User: The target is a DUF3467 domain-containing protein: MDLKQQQRRINVELGEKESEGIYSNLALISHSPSEFIIDFARVMPGVQKTKVYARIVMTPAHARMLLSALEENIKKFEGQFGPIKIFGKEEKEKGIGFQAQKGE
The starting minibinder is: SPLTLSEMKDIMYEKAKEVGKESGVNKGEVIQLLFVFADFLYPAPDSEVESLLSELKTNLEGMGVSEEIAEKVADLYRELVAQR

Predicted complex (target, then binder):
Amino acid sequence: MDLKQQQRRINVELGEKESEGIYSNLALISHSPSEFIIDFARVMPGVQKTKVYARIVMTPAHARMLLSALEENIKKFEGQFGPIKIFGKEEKEKGIGFQAQKGE
Amino acid sequence: SPLTLSEMKDIMYEKAKEVGKESGVNKGEVIQLLFVFADFLYPAPDSEVESLLSELKTNLEGMGVSEEIAEKVADLYRELVAQR
């Protein structure tokens, strides 16, 4: 038997059902001391109750790591495709909101 | 000239931040919700606007936004939709 110790790589398998994906346009985040909960919901016109389609539960440490991984991926995306535009607004610097605001 | 969808979103971005602060609700979650409803409201026929605003208020209240603040958000959208 080859005793060359294997470098473990994480093998990822995507099940047939999971390959369909879940569309979400609203993420709601809550926590307790021991866990973060991320609820991926979908708001649809004419549907009275917004439904959660996926609930992800993770430790606070894993939530911190997820935040970092997502930020890095967004930076790579923006490096390749330009800044992500939120429909006519591009955040150049924190707090640069130049829109005149009509009443409260 | 008519208000564009992107202009509506710019206004609602600032409103969402105010709502989050006033209500103690995550600003990012409010921004997401208000942008979803801008996408619904901007192309909607006038006959559907009040129904969509009722949905918006229900969702805001579900997040912990008071009925009073949710109504102010709906009022702002009603004004902006009239200008599209």
Where do they meet?

Model: Binder helix 2 lies against the target's Asn25–Ile29 strand and Val43–Pro45 loop. Helix 3 follows that loop toward Thr50, and helix 1 meets another target loop around Phe87. All structures and binding changes here are computed, not measured.

User: Is the mutant with glycine in place of Lys15 a poorer binder than the start?

Model: No, it is predicted to be equivalent. Neither residue at this helix 1 position steadily touches the target. The start remains the current lead.

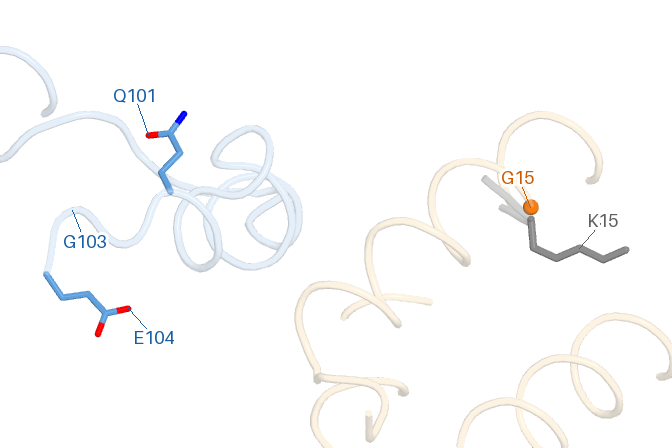
Glycine (orange) in place of Lys15 (gray), with target Gln101, Gly103 and Glu104 (blue). The close-ups each come from a single predicted structure, whose polar contacts are dashed; some don't hold up in repeat predictions, and the text doesn't count them.

User: Do valine in place of Ser6 and phenylalanine in place of Leu33 enhance affinity?

Model: No, predicted affinity falls sharply. Ser6 grazes target Phe87 and Leu33 rests on target Leu26, but the mutant cannot be placed reliably, and neither mutation can be blamed alone.

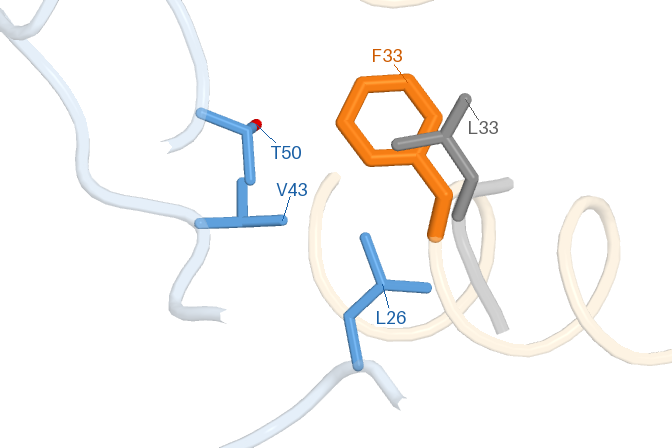
Phenylalanine in place of Leu33, with target Leu26, Val43 and Thr50.

User: Is binding worse or better with asparagine in place of Gln32?

Model: Neither; it is modelled as about unchanged. The shorter amide still touches target Leu26 and hydrogen-bonds to the target backbone at Ala27, adding a bond at Asn25. Binder Met63 leaves Leu26, perhaps offsetting that gain.

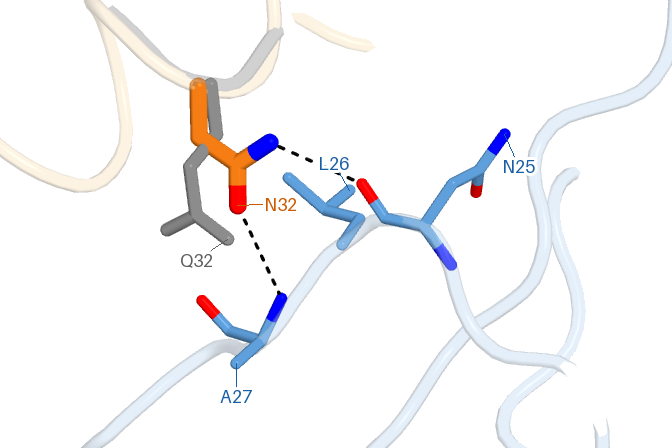
Asparagine in place of Gln32, with target Asn25, Leu26 and Ala27.

User: Do aspartate in place of Glu55 and valine in place of Leu76 make a poorer binder?

Model: No, a computed equivalent. The pose shifts, and aspartate keeps the backbone hydrogen bond to target Gly46 without glutamate's packing there and on Pro45. Position 76, in helix 4, makes no steady contact either way.

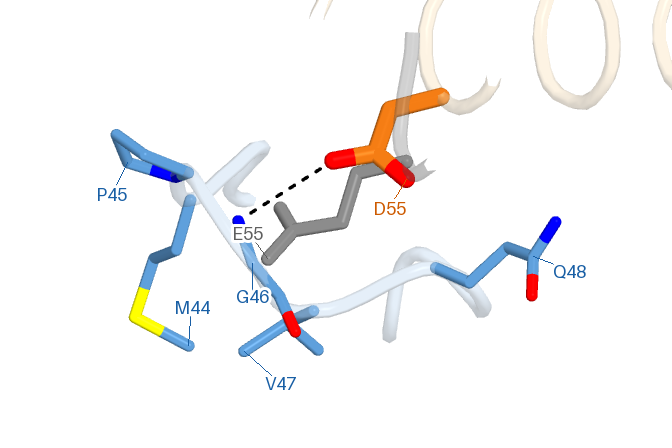
Aspartate in place of Glu55, with target Met44–Gln48.

User: Is affinity enhanced with isoleucine in place of Val36 and glutamine in place of Lys72?

Model: No, expected affinity is comparable. Although the pose shifts, isoleucine covers target Asn25 and Val43 as valine does, and position 72 stays off the interface.

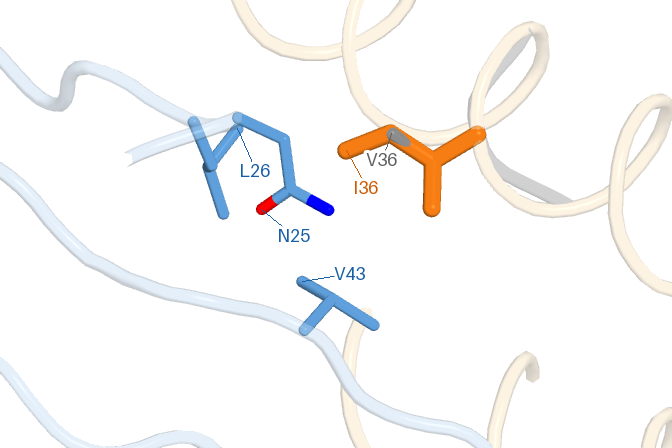
Isoleucine in place of Val36, with target Asn25, Leu26 and Val43.

User: Is binding worse or better with histidine in place of Glu29?

Model: Better, by prediction, making this the current lead. On helix 2, histidine keeps glutamate's contact with target Leu28 and backbone hydrogen bond to target Ile29, and also packs against Ile29, suggesting the ring fits this strand more closely. Binder Tyr13 replaces Lys9 against target Phe87.

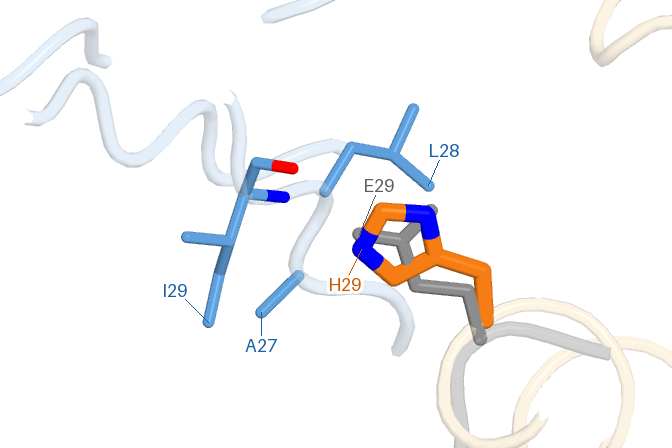
Histidine in place of Glu29, with target Ala27, Leu28 and Ile29.

User: Does aspartate in place of Ser6 enhance affinity over that lead?

Model: Yes, computed affinity rises, and the mutation is kept. Serine now only brushes target Gly88, whereas aspartate lies against target Phe87. Binder Lys9 returns to Phe87, and binder Asp10 forms a salt bridge with target Lys92. Negative charge plausibly suits this lysine-rich loop.

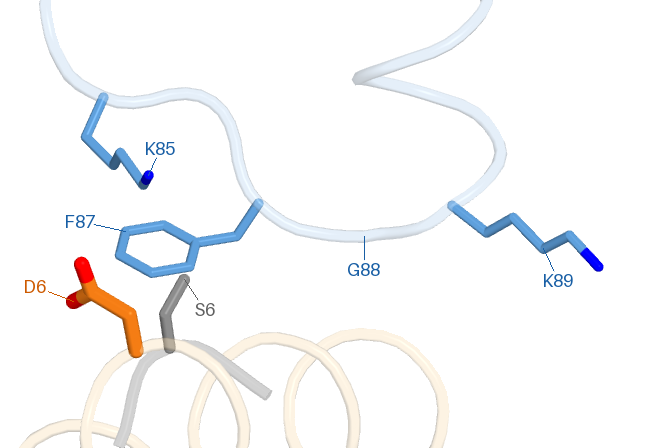
Aspartate in place of Ser6, with target Lys85, Phe87, Gly88 and Lys89.

User: Is the mutant with isoleucine in place of Phe40 a poorer binder?

Model: Yes, it is predicted to be poorer. From helix 2, phenylalanine spans target Val43, Met44 and Pro45. Isoleucine reaches only Pro45, probably burying less of the loop.

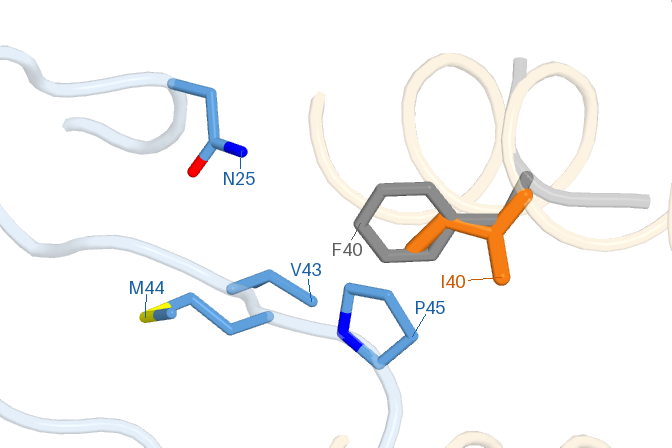
Isoleucine in place of Phe40, with target Val43, Met44 and Pro45.

User: Does arginine in place of Asp6 enhance affinity?

Model: No, modelled affinity is diminished. Contact moves from target Phe87 to Gly88, and binder Asp10 loses its salt bridge. The target's lysines may repel the added positive charge.

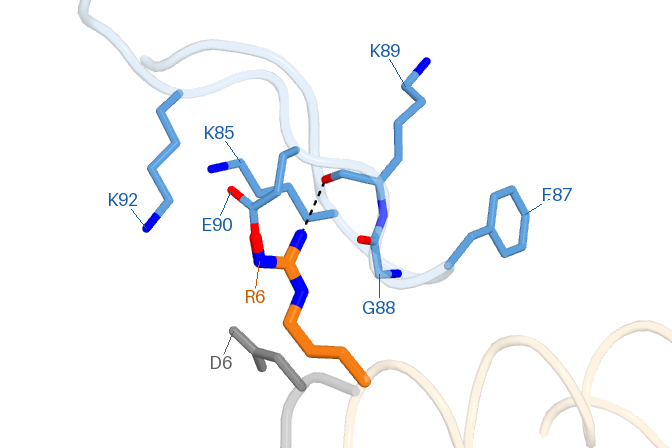
Arginine in place of Asp6, with target Lys85, Phe87, Gly88 and Lys92.

User: Is binding worse or better with lysine in place of Phe40?

Model: Far worse, as predicted. Lysine only skims target Val43 and Pro45, and binder Leu52 also loses Pro45. A flexible, charged chain seems ill suited to this nonpolar patch.

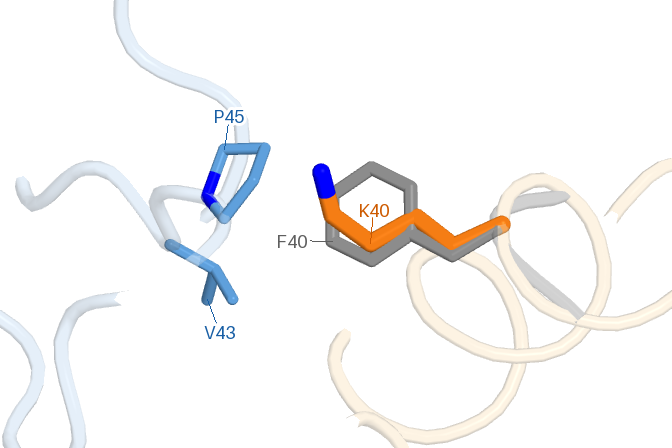
Lysine in place of Phe40, with target Val43 and Pro45 and the old binder overlaid on the new pose.

User: Does leucine in place of Phe40 make a poorer binder?

Model: Yes, far poorer in the predictions. Leucine keeps target Pro45 but loses Val43 and Met44, so hydrophobicity apparently is not enough without the ring's breadth.

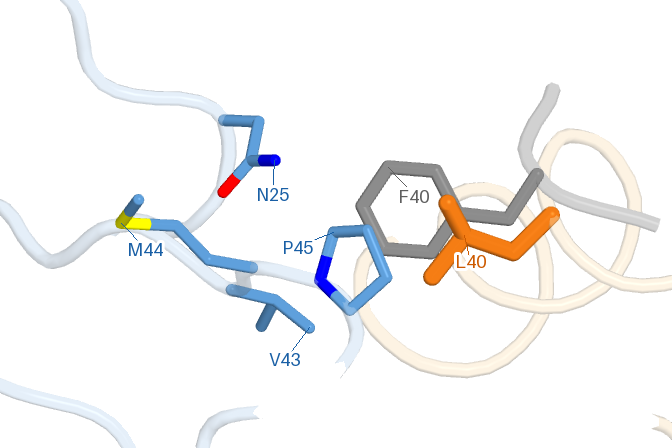
Leucine in place of Phe40, with target Val43, Met44 and Pro45.

User: Is affinity enhanced with arginine in place of His29?

Model: No, it is expected to drop steeply. Arginine retains target Leu28 and the backbone hydrogen bond but stops packing against target Ile29. Binder Glu55 and Thr58 also lose contacts with target Gln48, which may compound the cost.

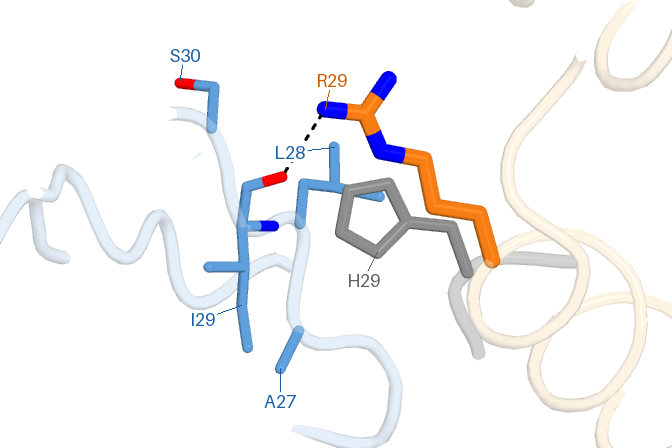
Arginine in place of His29, with target Ala27–Ser30.

User: Is binding worse or better with tryptophan in place of Leu33?

Model: Much worse, as modelled. In the current lead, leucine lightly touches target Leu26 and Val43; tryptophan presses on both and on Thr50. Its bulk may unsettle the fit, since binder Glu55 leaves target Pro45 and binder Asp10 loses its salt bridge.

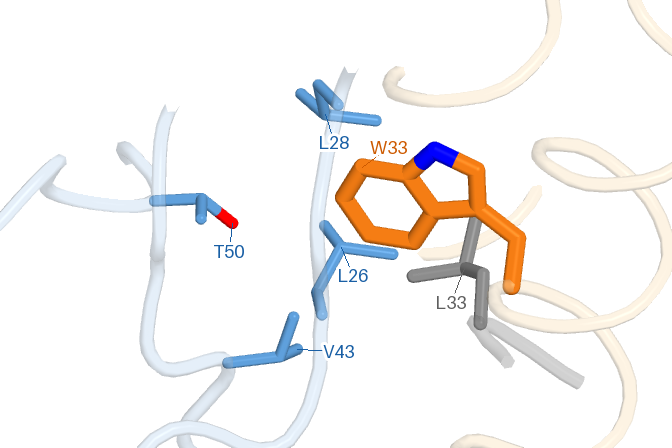
Tryptophan in place of Leu33, with target Leu26, Val43 and Thr50.

User: Do leucine in place of Phe35 and glutamine in place of Ser51 make a poorer binder?

Model: No, a better one by prediction, and both carry forward. Leucine meets target Phe87 as phenylalanine does. On helix 3, where Ser51 has no steady contact, glutamine hydrogen-bonds to target Gln48, as does binder Ser54. Glutamine's reach may help, but neither mutation is tested alone.

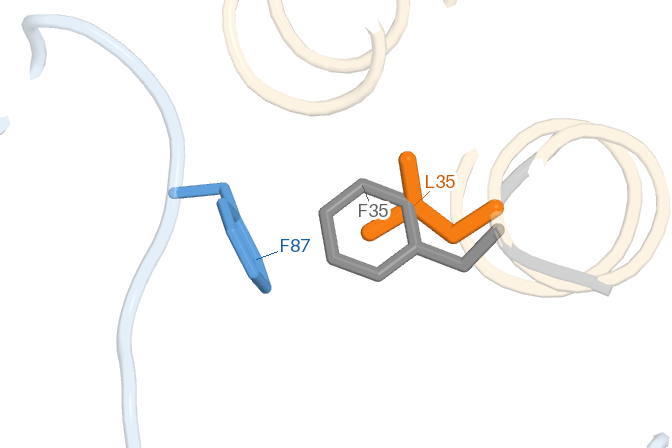
Leucine in place of Phe35, with target Phe87.

User: Does tryptophan in place of Lys9 enhance affinity?

Model: No, computed affinity is greatly diminished. Lysine lies against target Phe87, while tryptophan meets target Lys85 instead. Binder Asp6 loses Phe87, and binder Tyr13 and Glu14 lose target Gly88, suggesting the large ring disturbs how helix 1 holds the loop.

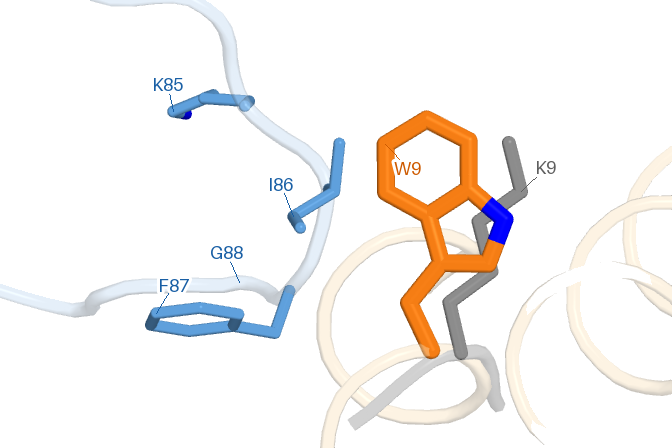
Tryptophan in place of Lys9, with target Lys85–Gly88.

User: Is binding worse or better with valine in place of Phe40 and isoleucine in place of Glu55?

Model: Predicted binding is far worse. Valine keeps only target Pro45. Isoleucine retains target Val47 and Gln48, but its side chain cannot hydrogen-bond to Gly46. Either loss could contribute.

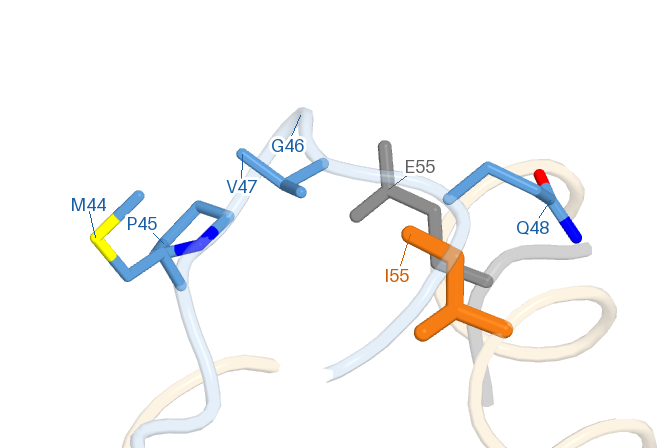
Isoleucine in place of Glu55, with target Met44–Gln48.

User: Is the mutant with isoleucine in place of Val36 and asparagine in place of Thr58 a poorer binder?

Model: Yes, it is modelled as poorer. Isoleucine preserves valine's contacts, but asparagine scarcely reaches target Gln48, which threonine packs against and hydrogen-bonds to. Binder Ser54 loses its Gln48 bonds too. This points toward position 58 without isolating it.

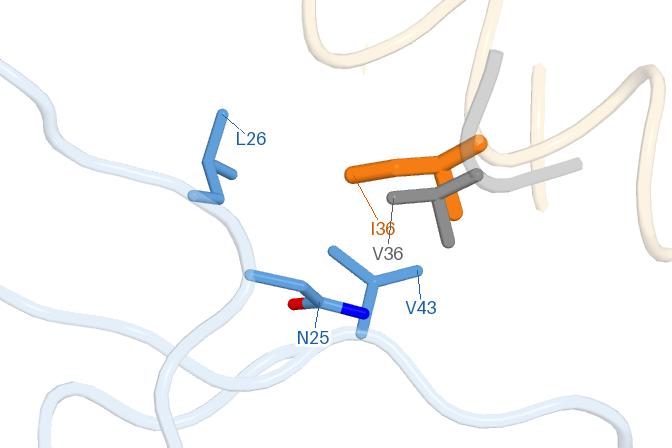
Isoleucine in place of Val36, with target Asn25, Leu26 and Val43.

User: Does aspartate in place of His29 enhance affinity?

Model: No, expected affinity is diminished. Aspartate keeps target Leu28 but loses both packing and hydrogen bonding with target Ile29, perhaps because it is too short.

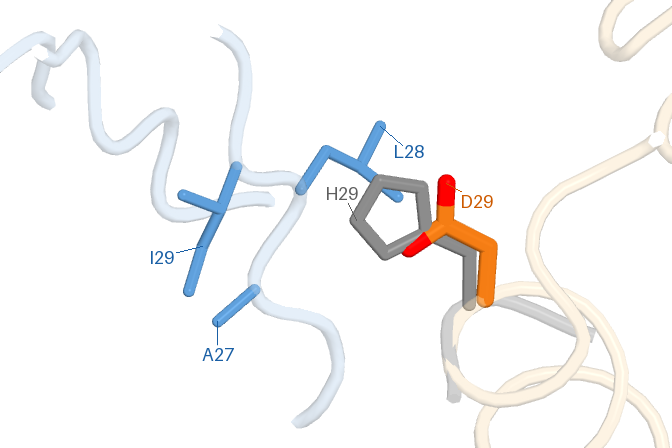
Aspartate in place of His29, with target Ala27, Leu28 and Ile29.

User: Which design ranks best overall?

Model: The one carrying Asp6, His29, Leu35 and Gln51, predicted to bind far better than the start: SPLTLDEMKDIMYEKAKEVGKESGVNKGHVIQLLLVFADFLYPAPDSEVEQLLSELKTNLEGMGVSEEIAEKVADLYRELVAQR

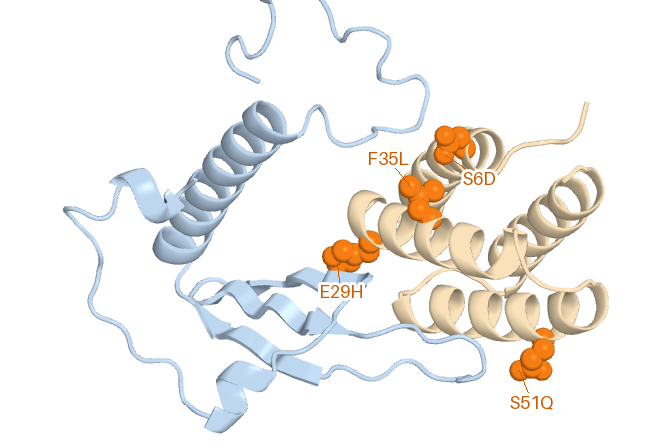
The final complex, with the target pale blue, the binder pale orange and side chains that differ from the start as orange spheres.

User: What does this target want from a binder?

Model: On helix 2, the predictions favor Phe40's aromatic ring across target Val43–Pro45, supported by nonpolar Val36 and Phe37. Along the target strand, they favor histidine at binder position 29 and an amide at 32, each combining packing with backbone hydrogen bonding.

On helix 3, they favor hydrogen-bonding side chains: Gln51, Ser54 and Thr58 around target Gln48, Glu55 at target Gly46, and Asn59 at target Thr50. On helix 1, they favor acidic Asp6, which pairs with target Lys85 in the final model and joins binder Lys9, Tyr13 and helix 2's Leu35 around target Phe87.

They disfavor aliphatic residues or lysine at binder position 40, arginine or aspartate at 29, arginine at 6, and tryptophan at 9 or 33.